The target is a protein identified as a toxin, possibly represented here by a single domain.

Target sequence: MIFEYDPAQSAANLEKHGIDFEAAQALWADELALEIPARTTDEPRFLVIGKIGDRHWAAVITYRGAAVRIISVRRARDQEIAYYESL

Starting nanobody, numbered sequentially along the chain: DVQLVESGGGLVHPGGSLRLSCAASGRTDSIKTMGWFRQAPGKDREFVAAILWILGITYYADSVQGRFTISRDNDKNSVYLQMNSLKPEDTAVYYCAASRAKRVYPLESLVDYWGRGTQVTVSS

Computed backbone of the complex, before any changes:
């Protein structure tokens, strides 16, 4: 998996949400991760819900060819956790 | 050891409709996403549509949005692609695809199983 991101946005995400986009790449090691469409105006975006350790995270991404561009990452909300836990 | 068998391809005039079917057999309980790709002559294979099996959430390529509908039949382990308002640029071999990942946008590298393909030709 190839990742892209804006380093300034990654640093801001660490300050705001407690995770940078390097650490967030561990979401793609979760084979149970859920990817669904996210709201978008221009380029298509997706929400990835998964676990890193015992914590659930939600990442907003887009695709650039085969690369994943990480846009933002935050702790998952209760409904997103419920979606993730539903098989 | 999942087999995917497409059907429903053929020749149709512009503005016409076709319904593609893909039946999955074998160890299908691990399949989390099914969908369609297509390859026109001289072009790379491209994503068309996908459906998450459990949640029923769908995603479509921009070029087919509003004209194509993907659906599923859990009892028959099958997915369907209803193709309406067909255009000559929809001419391609259509491939059924399946993935063990719960991802609505399957990169080709994430596809675990491919069908043999079915030809769709839209010609005036």
């Amino acid at each position: 998996m190839i990742f892209e991101y804006d380093p300034a946005q990654s640093a801001a995400n660490l300050e705001k949400h407690g995770i940078d986009f390097e650490a967030a790449q561990a979401l793609w090691a979760d084979e149970l991760a859920l990817e669904i469409p996210a709201r978008t105006t221009d380029e298509p975006r997706f929400l990835v819900i998964g676990k890193i350790g015992d914590r659930h995270w939600a990442a907003v991404i887009t695709y650039r060819g085969a690369a994943v561009r990480i846009i933002s990452v935050r702790r998952a909300r209760d409904q997103e956790i419920a979606y993730y836990e539903s098989l | 050891d999942v087999q995917l068998v497409e059907s429903g391809g053929g020749l149709v005039h512009p503005g016409g409709s076709l319904r593609l079917s893909c039946a999955a057999s074998g160890r299908t309980d691990s399949i989390k996403t099914m969908g369609w790709f297509r390859q026109a002559p001289g072009k790379d294979r491209e994503f068309v549509a996908a459906i998450l099996w459990i949640l029923g959430i769908t995603y479509y390529a921009d070029s087919v949005q509003g004209r194509f509908t993907i659906s599923r039949d859990n009892d028959k382990n099958s997915v369907y692609l209803q193709m309406n308002s067909l255009k000559p640029e929809d001419t391609a071999v259509y491939y059924c695809a399946a993935s063990r990942a719960k991802r609505v946008y399957p990169l080709e590298s994430l596809v675990d199983y491919w069908g043999r393909g079915t030809q769709v030709t839209v010609s005036s």

Nothing here rests on measurement, as all structures and effects on binding are computed predictions.

## Candidate 1

The first candidate is Ile54→Met/Arg103→Gly/Tyr105→Lys. In CDR2, Ile54 rests against target Leu87. In CDR3, Arg103 forms a salt bridge with target Glu35, while Tyr105 hydrogen-bonds to Glu35 through its backbone and lies against target Phe46 and Tyr63.

According to the prediction, these replacements make the binder far worse at holding the target, and they are discarded. No reliable bound structure emerges. Lost aromatic packing and a more flexible loop may both contribute.

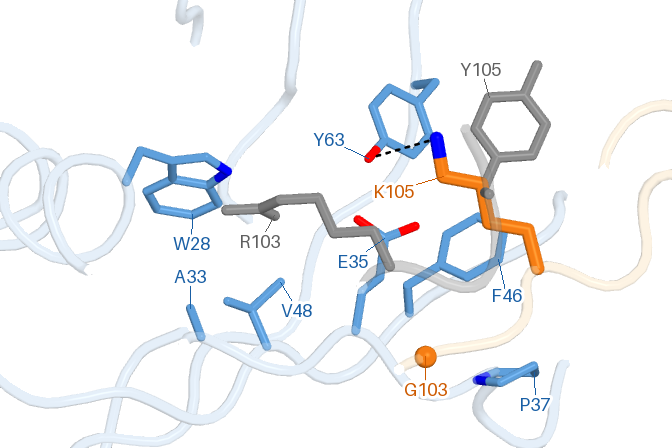
Tyr105→Lys and Arg103→Gly are shown with target Glu35, Phe46 and Tyr63, with old side chains gray, new ones orange and target residues blue. Each close-up shows one of several predicted models, with close polar atoms joined by dashes; only those that persist from model to model count as bonds in the text.

## Candidate 2

Arg103→Val alone exchanges the salt-bridging residue for a small, branched hydrophobic one.

With this replacement applied, binding is expected to go up, and the candidate becomes the best design so far. Val103 still touches target Glu35, binder Val104 gains a further backbone hydrogen bond to it, and binder Leu55 reaches target Leu87. The salt bridge thus appears dispensable. Valine favors an extended backbone, which may help CDR3 pair with the target strand carrying Glu35.

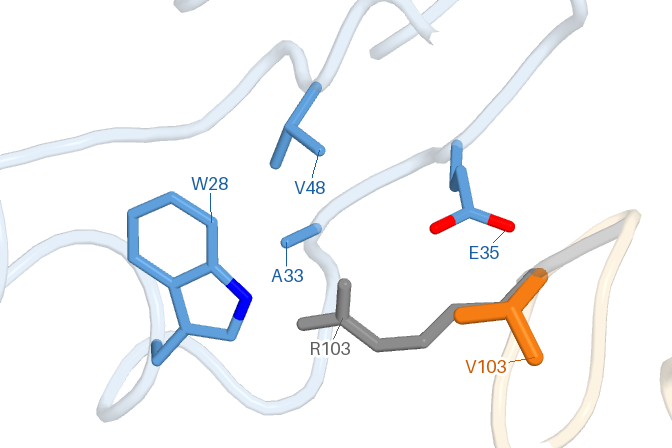
Arg103→Val is shown with target Trp28, Ala33 and Glu35.

## Candidate 3

Tyr59→Met/Leu107→Gln alters both loops. Tyr59 of CDR2 covers target Pro37 and Phe46, and Leu107 of CDR3 meets target Tyr63 and Ala66.

With this pair, the binder is predicted to bind much less avidly, so neither is kept. The model cannot place the binder with confidence. Methionine lacks a flat ring to lay against proline, and glutamine makes a hydrophobic contact polar; either could be responsible.

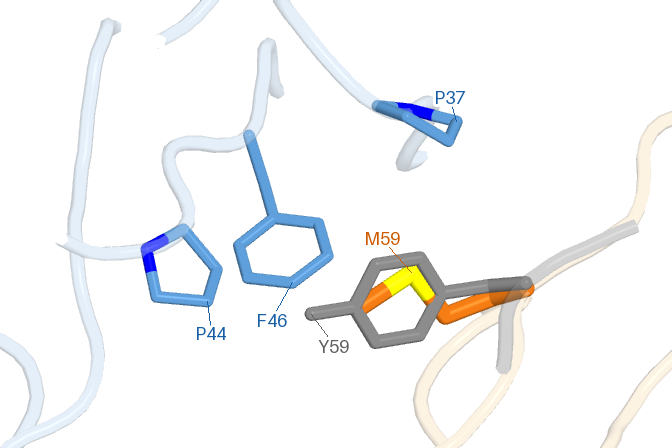
Tyr59→Met is shown with target Pro37, Pro44 and Phe46.

## Candidate 4

Ala101→Leu/Val103→Phe enlarges two CDR3 residues. Ala101 has no stable partner, and Val103 touches only target Glu35.

In this variant, the modelled interaction is strengthened, and both replacements are carried forward. Phe103 spans target Trp28, Ala33 and Glu35, whereas Leu101 merely grazes target Glu31. The ring's reach onto a nonpolar patch is the likelier explanation, although the two changes are not separated.

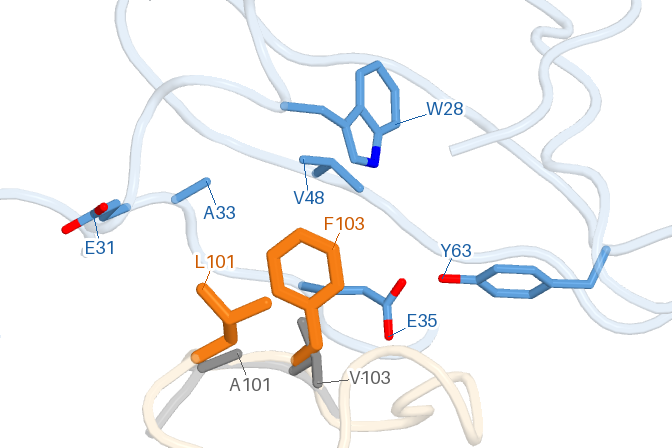
Val103→Phe and Ala101→Leu are shown with target Trp28, Glu31, Ala33 and Glu35.

## Candidate 5

Next comes Val104→Ile/Asp112→Ala. Val104 pairs its backbone with target Glu35 and lies against that residue, Ile36, Pro37 and Phe46. Asp112 makes no lasting target contact.

The prediction is that the binder holds the target better, making this the best design so far. Ile104 keeps the same partners, Ala112 has none, and binder Leu107 loses target Ala66. The contacts do not explain the gain, though isoleucine may fill the site more fully, or removing an acid may suit this acidic target.

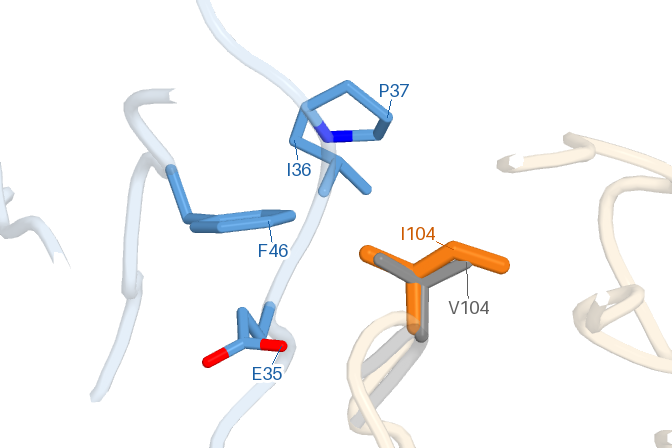
Val104→Ile is shown with target Glu35, Ile36, Pro37 and Phe46.

## Candidate 6

In Lys102→Tyr/Pro106→Leu, the original lysine lies along target Leu32, Leu34 and Leu87, hydrogen-bonds to the Leu32 backbone and pairs its own backbone with target Glu35. Pro106 has no steady partner.

If both replacements are applied, predicted binding stays about flat, and the best design so far stands. Tyr102 retains Leu34, Leu87 and the backbone pairing but loses Leu32, while Leu106 engages nothing. Aromatic packing may roughly offset the lost hydrogen bond.

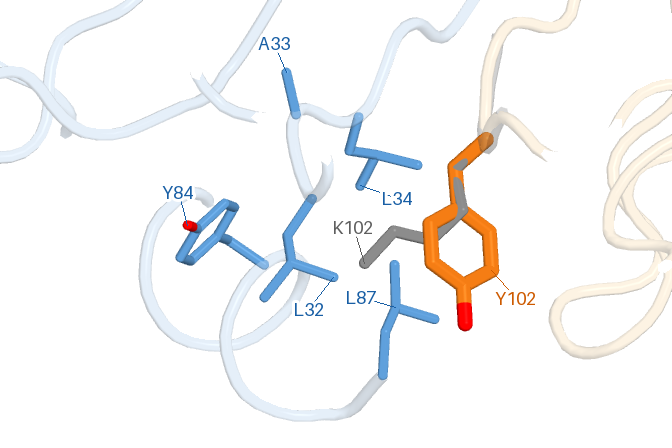
Lys102→Tyr is shown with target Leu32, Leu34 and Leu87.

## Candidate 7

Phe103→Leu/Tyr105→Asn removes two rings, one on target Trp28, Ala33 and Glu35, the other on target Phe46 and Tyr63.

The binder is now predicted to bind far less avidly, and the pair is dropped. Leu103 reaches only Glu35. Asn105 touches Glu35 and hydrogen-bonds to Tyr63 but leaves Phe46. The new polar bond probably cannot repay the nonpolar packing lost at the two positions.

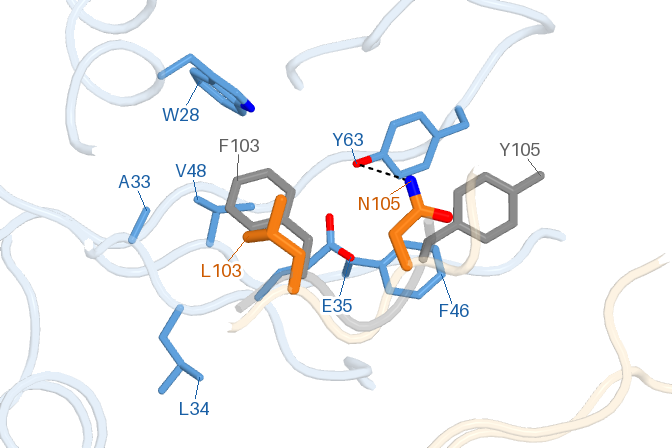
Phe103→Leu and Tyr105→Asn are shown with target Trp28, Glu35, Phe46 and Tyr63.

## Candidate 8

Phe103→Tyr/Tyr105→Trp enlarges the same rings, which sit by target Trp28 and Phe46 respectively.

In this variant, the computed interaction is greatly weakened, and it is set aside. Both residues keep their partners, so the contacts offer no explanation. An added hydroxyl or a bulkier indole may fit poorly, suggesting that aromatic character alone is insufficient.

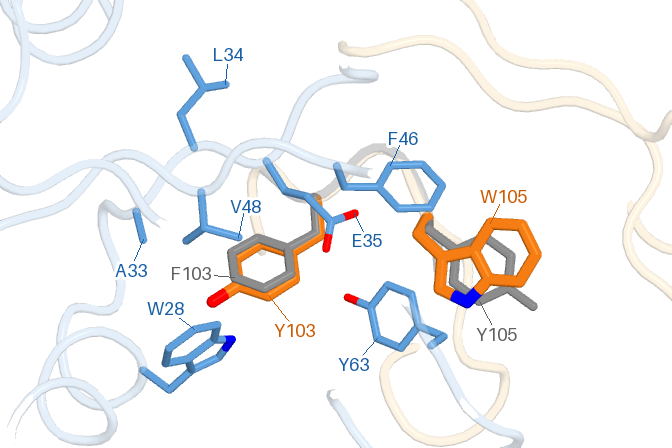
Phe103→Tyr and Tyr105→Trp are shown with target Trp28, Ala33, Phe46 and Tyr63.

## Candidate 9

Lys102→Tyr/Ile104→Val changes both residues whose backbones pair with target Glu35. Their side chains lie toward target Leu34 and Ile36 respectively.

According to the prediction, the binder holds the target far worse, and neither replacement is retained. No dependable binding geometry is found. Each residue has been accommodated in an earlier design, so the loss may reflect their combination in this loop.

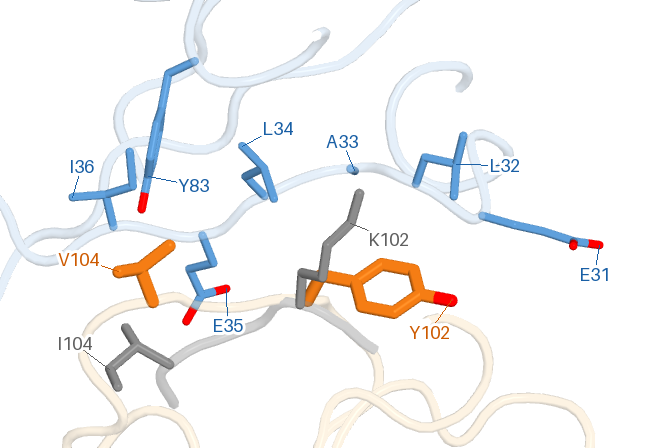
Lys102→Tyr and Ile104→Val are shown with target Leu32, Leu34, Glu35 and Ile36.

## Candidate 10

Leu52→Phe/Leu101→Met concerns marginal contacts. Leu52 of CDR2 brushes target Leu34, Glu35 and Ile36, and Leu101 brushes target Glu31.

If these are applied, binding is expected to fall sharply, so both leucines stay. Phe52 settles against Leu34 and Glu35, and Met101 skims target Trp28, Asp30 and Glu31. Binder Lys102 and Leu107 gain target Ala33 and Ala66 respectively, but Ile104 loses its packing against Glu35. The larger ring may crowd the central strand pairing despite the added contacts.

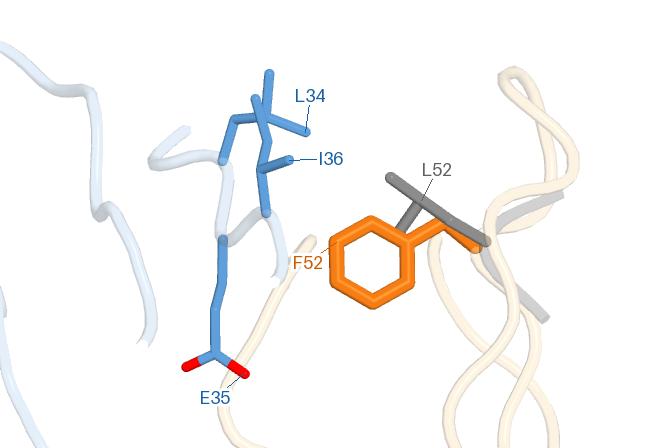
Leu52→Phe is shown with target Leu34, Glu35 and Ile36.

## Candidate 11

Lys102→Tyr/Pro106→Leu/Leu110→Thr repeats the pair from candidate 6, where Lys102 lies over the target leucines, and adds a change at Leu110, which only grazes target Met1.

With all three, the binder is predicted to bind more avidly, and this becomes the best design so far. Tyr102 now covers target Leu32 as well as Leu34 and Leu87, while binder Ile54 leaves Leu87. Neither Leu106 nor Thr110 has a steady partner. Because the pair alone is neutral, Leu110→Thr appears to make the difference in this setting, perhaps by adjusting the loop's shape.

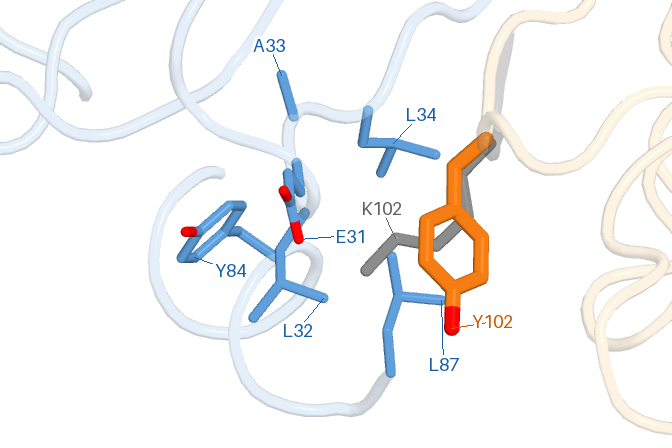
Lys102→Tyr is shown with target Leu32, Leu34 and Leu87.

## Candidate 12

The replacements are Ile57→Tyr/Phe103→His/Ile104→Val. Ile57 of CDR2 touches target Pro37 and Tyr83, Phe103 covers the patch at target Trp28, and Ile104 sits on target Glu35, Ile36, Pro37 and Phe46.

The modelled interaction is weakened, and the variant is not pursued. Tyr57 trades Tyr83 for Ile36, His103 keeps only Glu35, and Val104 no longer packs against Glu35. Binder Tyr59 also shifts from target Pro37 to Pro44. Thinner hydrophobic coverage is a plausible shared cause.

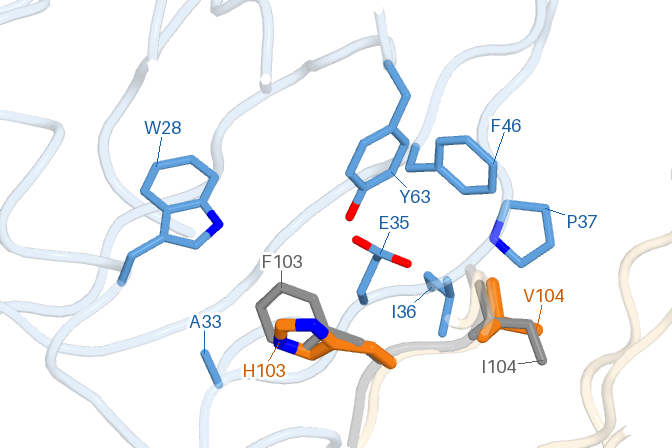
Ile104→Val and Phe103→His are shown with target Trp28, Glu35, Ile36 and Phe46.

## Candidate 13

Tyr105→Asn alone removes the ring lying against target Phe46 and Tyr63.

The prediction makes this binder worse at holding the target, so tyrosine remains. Asn105 preserves the backbone hydrogen bond to target Glu35 and still touches both aromatic residues. A small amide presumably covers them less effectively than a ring does.

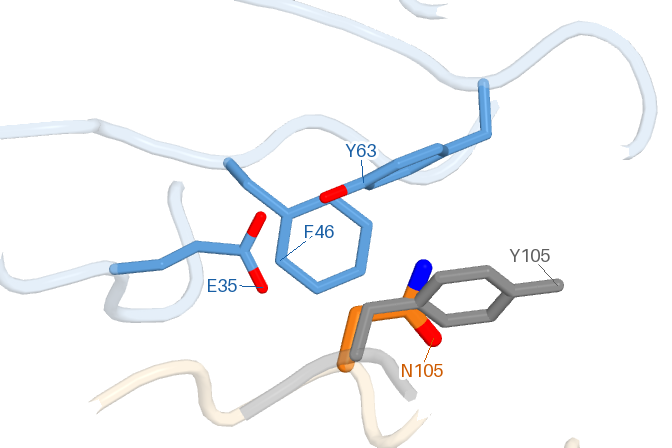
Tyr105→Asn is shown with target Glu35, Phe46 and Tyr63.

## Candidate 14

In Leu52→Asp/Leu107→Ile, the first leucine lightly touches target Leu34, Glu35 and Ile36, and the second rests on target Tyr63.

If both are replaced, predicted binding drops steeply, and the candidate is discarded. The complex cannot be modelled with confidence. An aspartate near Glu35 and its nonpolar neighbors could be costly, although isoleucine's different branching may also matter.

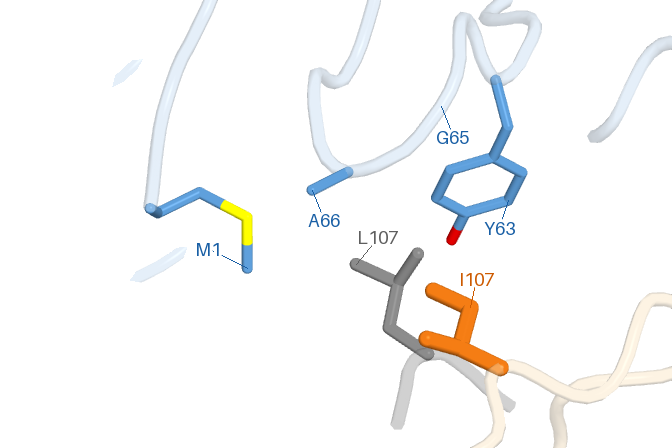
Leu107→Ile is shown with target Met1, Tyr63 and Ala66.

## Candidate 15

Ile57→Leu/Tyr102→Phe makes conservative changes to the residue on target Pro37 and Tyr83 and to the ring on target Leu32, Leu34 and Leu87.

With these, the binder is expected to bind much as before, and the best design so far is unchanged. Leu57 exchanges Tyr83 for target Ile36, binder Leu55 loses Leu34, and Phe102 keeps all the tyrosine's contacts. The hydroxyl at 102 therefore seems to contribute little.

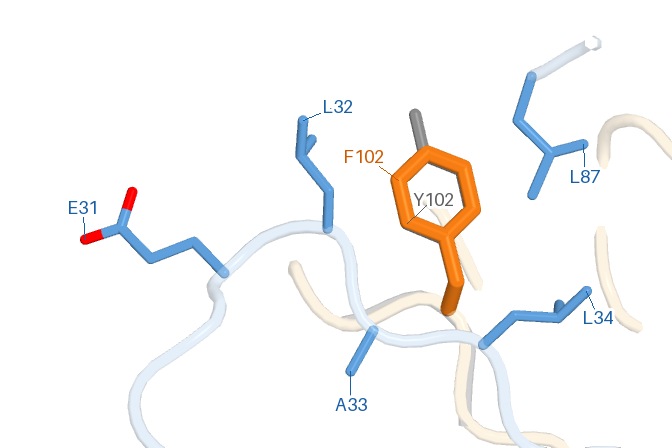
Tyr102→Phe is shown with target Leu32, Leu34 and Leu87.

## Candidate 16

Phe103→Asp/Ile104→Arg puts charges in place of the ring by target Trp28 and Glu35 and the isoleucine on target Ile36, Pro37 and Phe46.

The computed interaction is severely weakened, and both are rejected. No trustworthy bound arrangement results. Aspartate would probably repel Glu35, and arginine would bring a charge into a largely nonpolar site.

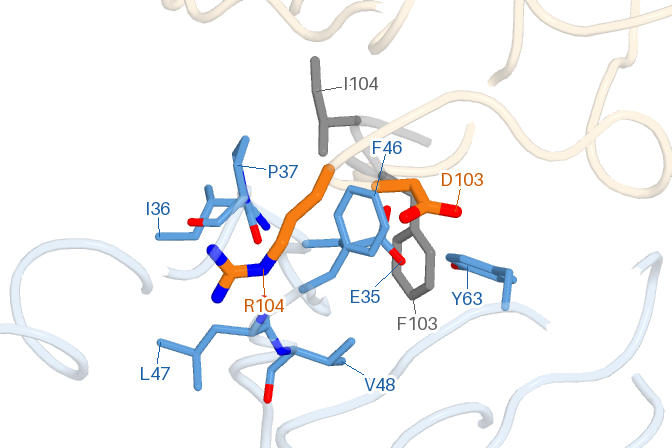
Ile104→Arg and Phe103→Asp are shown with target Glu35, Ile36, Pro37 and Phe46, with the variant laid onto the earlier design's pose.

## Candidate 17

Phe103→Val/Tyr105→Arg replaces the rings on target Trp28 and Ala33 and on target Phe46 and Tyr63.

According to the prediction, the binder holds the target less well, and the pair is not adopted. Val103 touches only target Glu35, while Arg105 keeps the tyrosine's partners and backbone bond. Uncovering Trp28 and Ala33 probably contributes, and flexible arginine may substitute imperfectly for a ring.

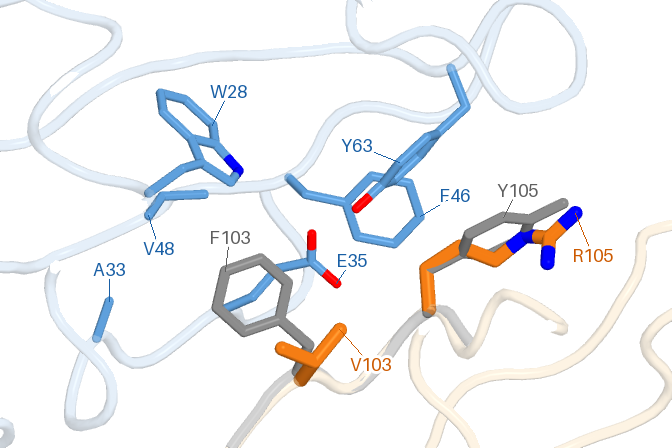
Tyr105→Arg and Phe103→Val are shown with target Trp28, Glu35, Phe46 and Tyr63.

## The resulting design

The best design overall is candidate 11, which has a confidently modelled interface and is predicted to bind far better than the starting nanobody. It carries Ala101→Leu/Lys102→Tyr/Arg103→Phe/Val104→Ile/Pro106→Leu/Leu110→Thr/Asp112→Ala.

Final sequence: DVQLVESGGGLVHPGGSLRLSCAASGRTDSIKTMGWFRQAPGKDREFVAAILWILGITYYADSVQGRFTISRDNDKNSVYLQMNSLKPEDTAVYYCAASRLYFIYLLESTVAYWGRGTQVTVSS

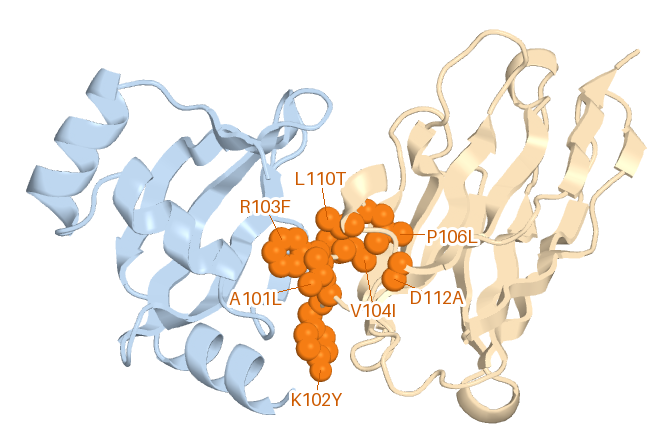
The final complex is shown with the target pale blue, the binder pale orange and side chains that differ from the start as orange spheres.

The predictions favor a CDR3 whose backbone at positions 102, 104 and 105 hydrogen-bonds to target Glu35, surrounded by well-fitted hydrophobic side chains. Position 102 accepts tyrosine or phenylalanine over target Leu32, Leu34 and Leu87. Phenylalanine is preferred at 103, reaching target Trp28 and Ala33, and isoleucine at 104, against target Ile36, Pro37 and Phe46. Tyr105 and Leu107 cover the target surface around Tyr63, while in CDR2 Leu55 meets target Leu34 and Leu87, and Ile57 and Tyr59 meet target Pro37. Positions without steady contact, such as 110, can also matter.

The predictions disfavor asparagine at 105 and, on the evidence of combined replacements, charged residues at 103 to 105, enlarging both rings at 103 and 105, losing Tyr59 or Leu107, and placing bulk or an acid at 52. Around Glu35, they favor backbone pairing and nonpolar packing over a salt bridge.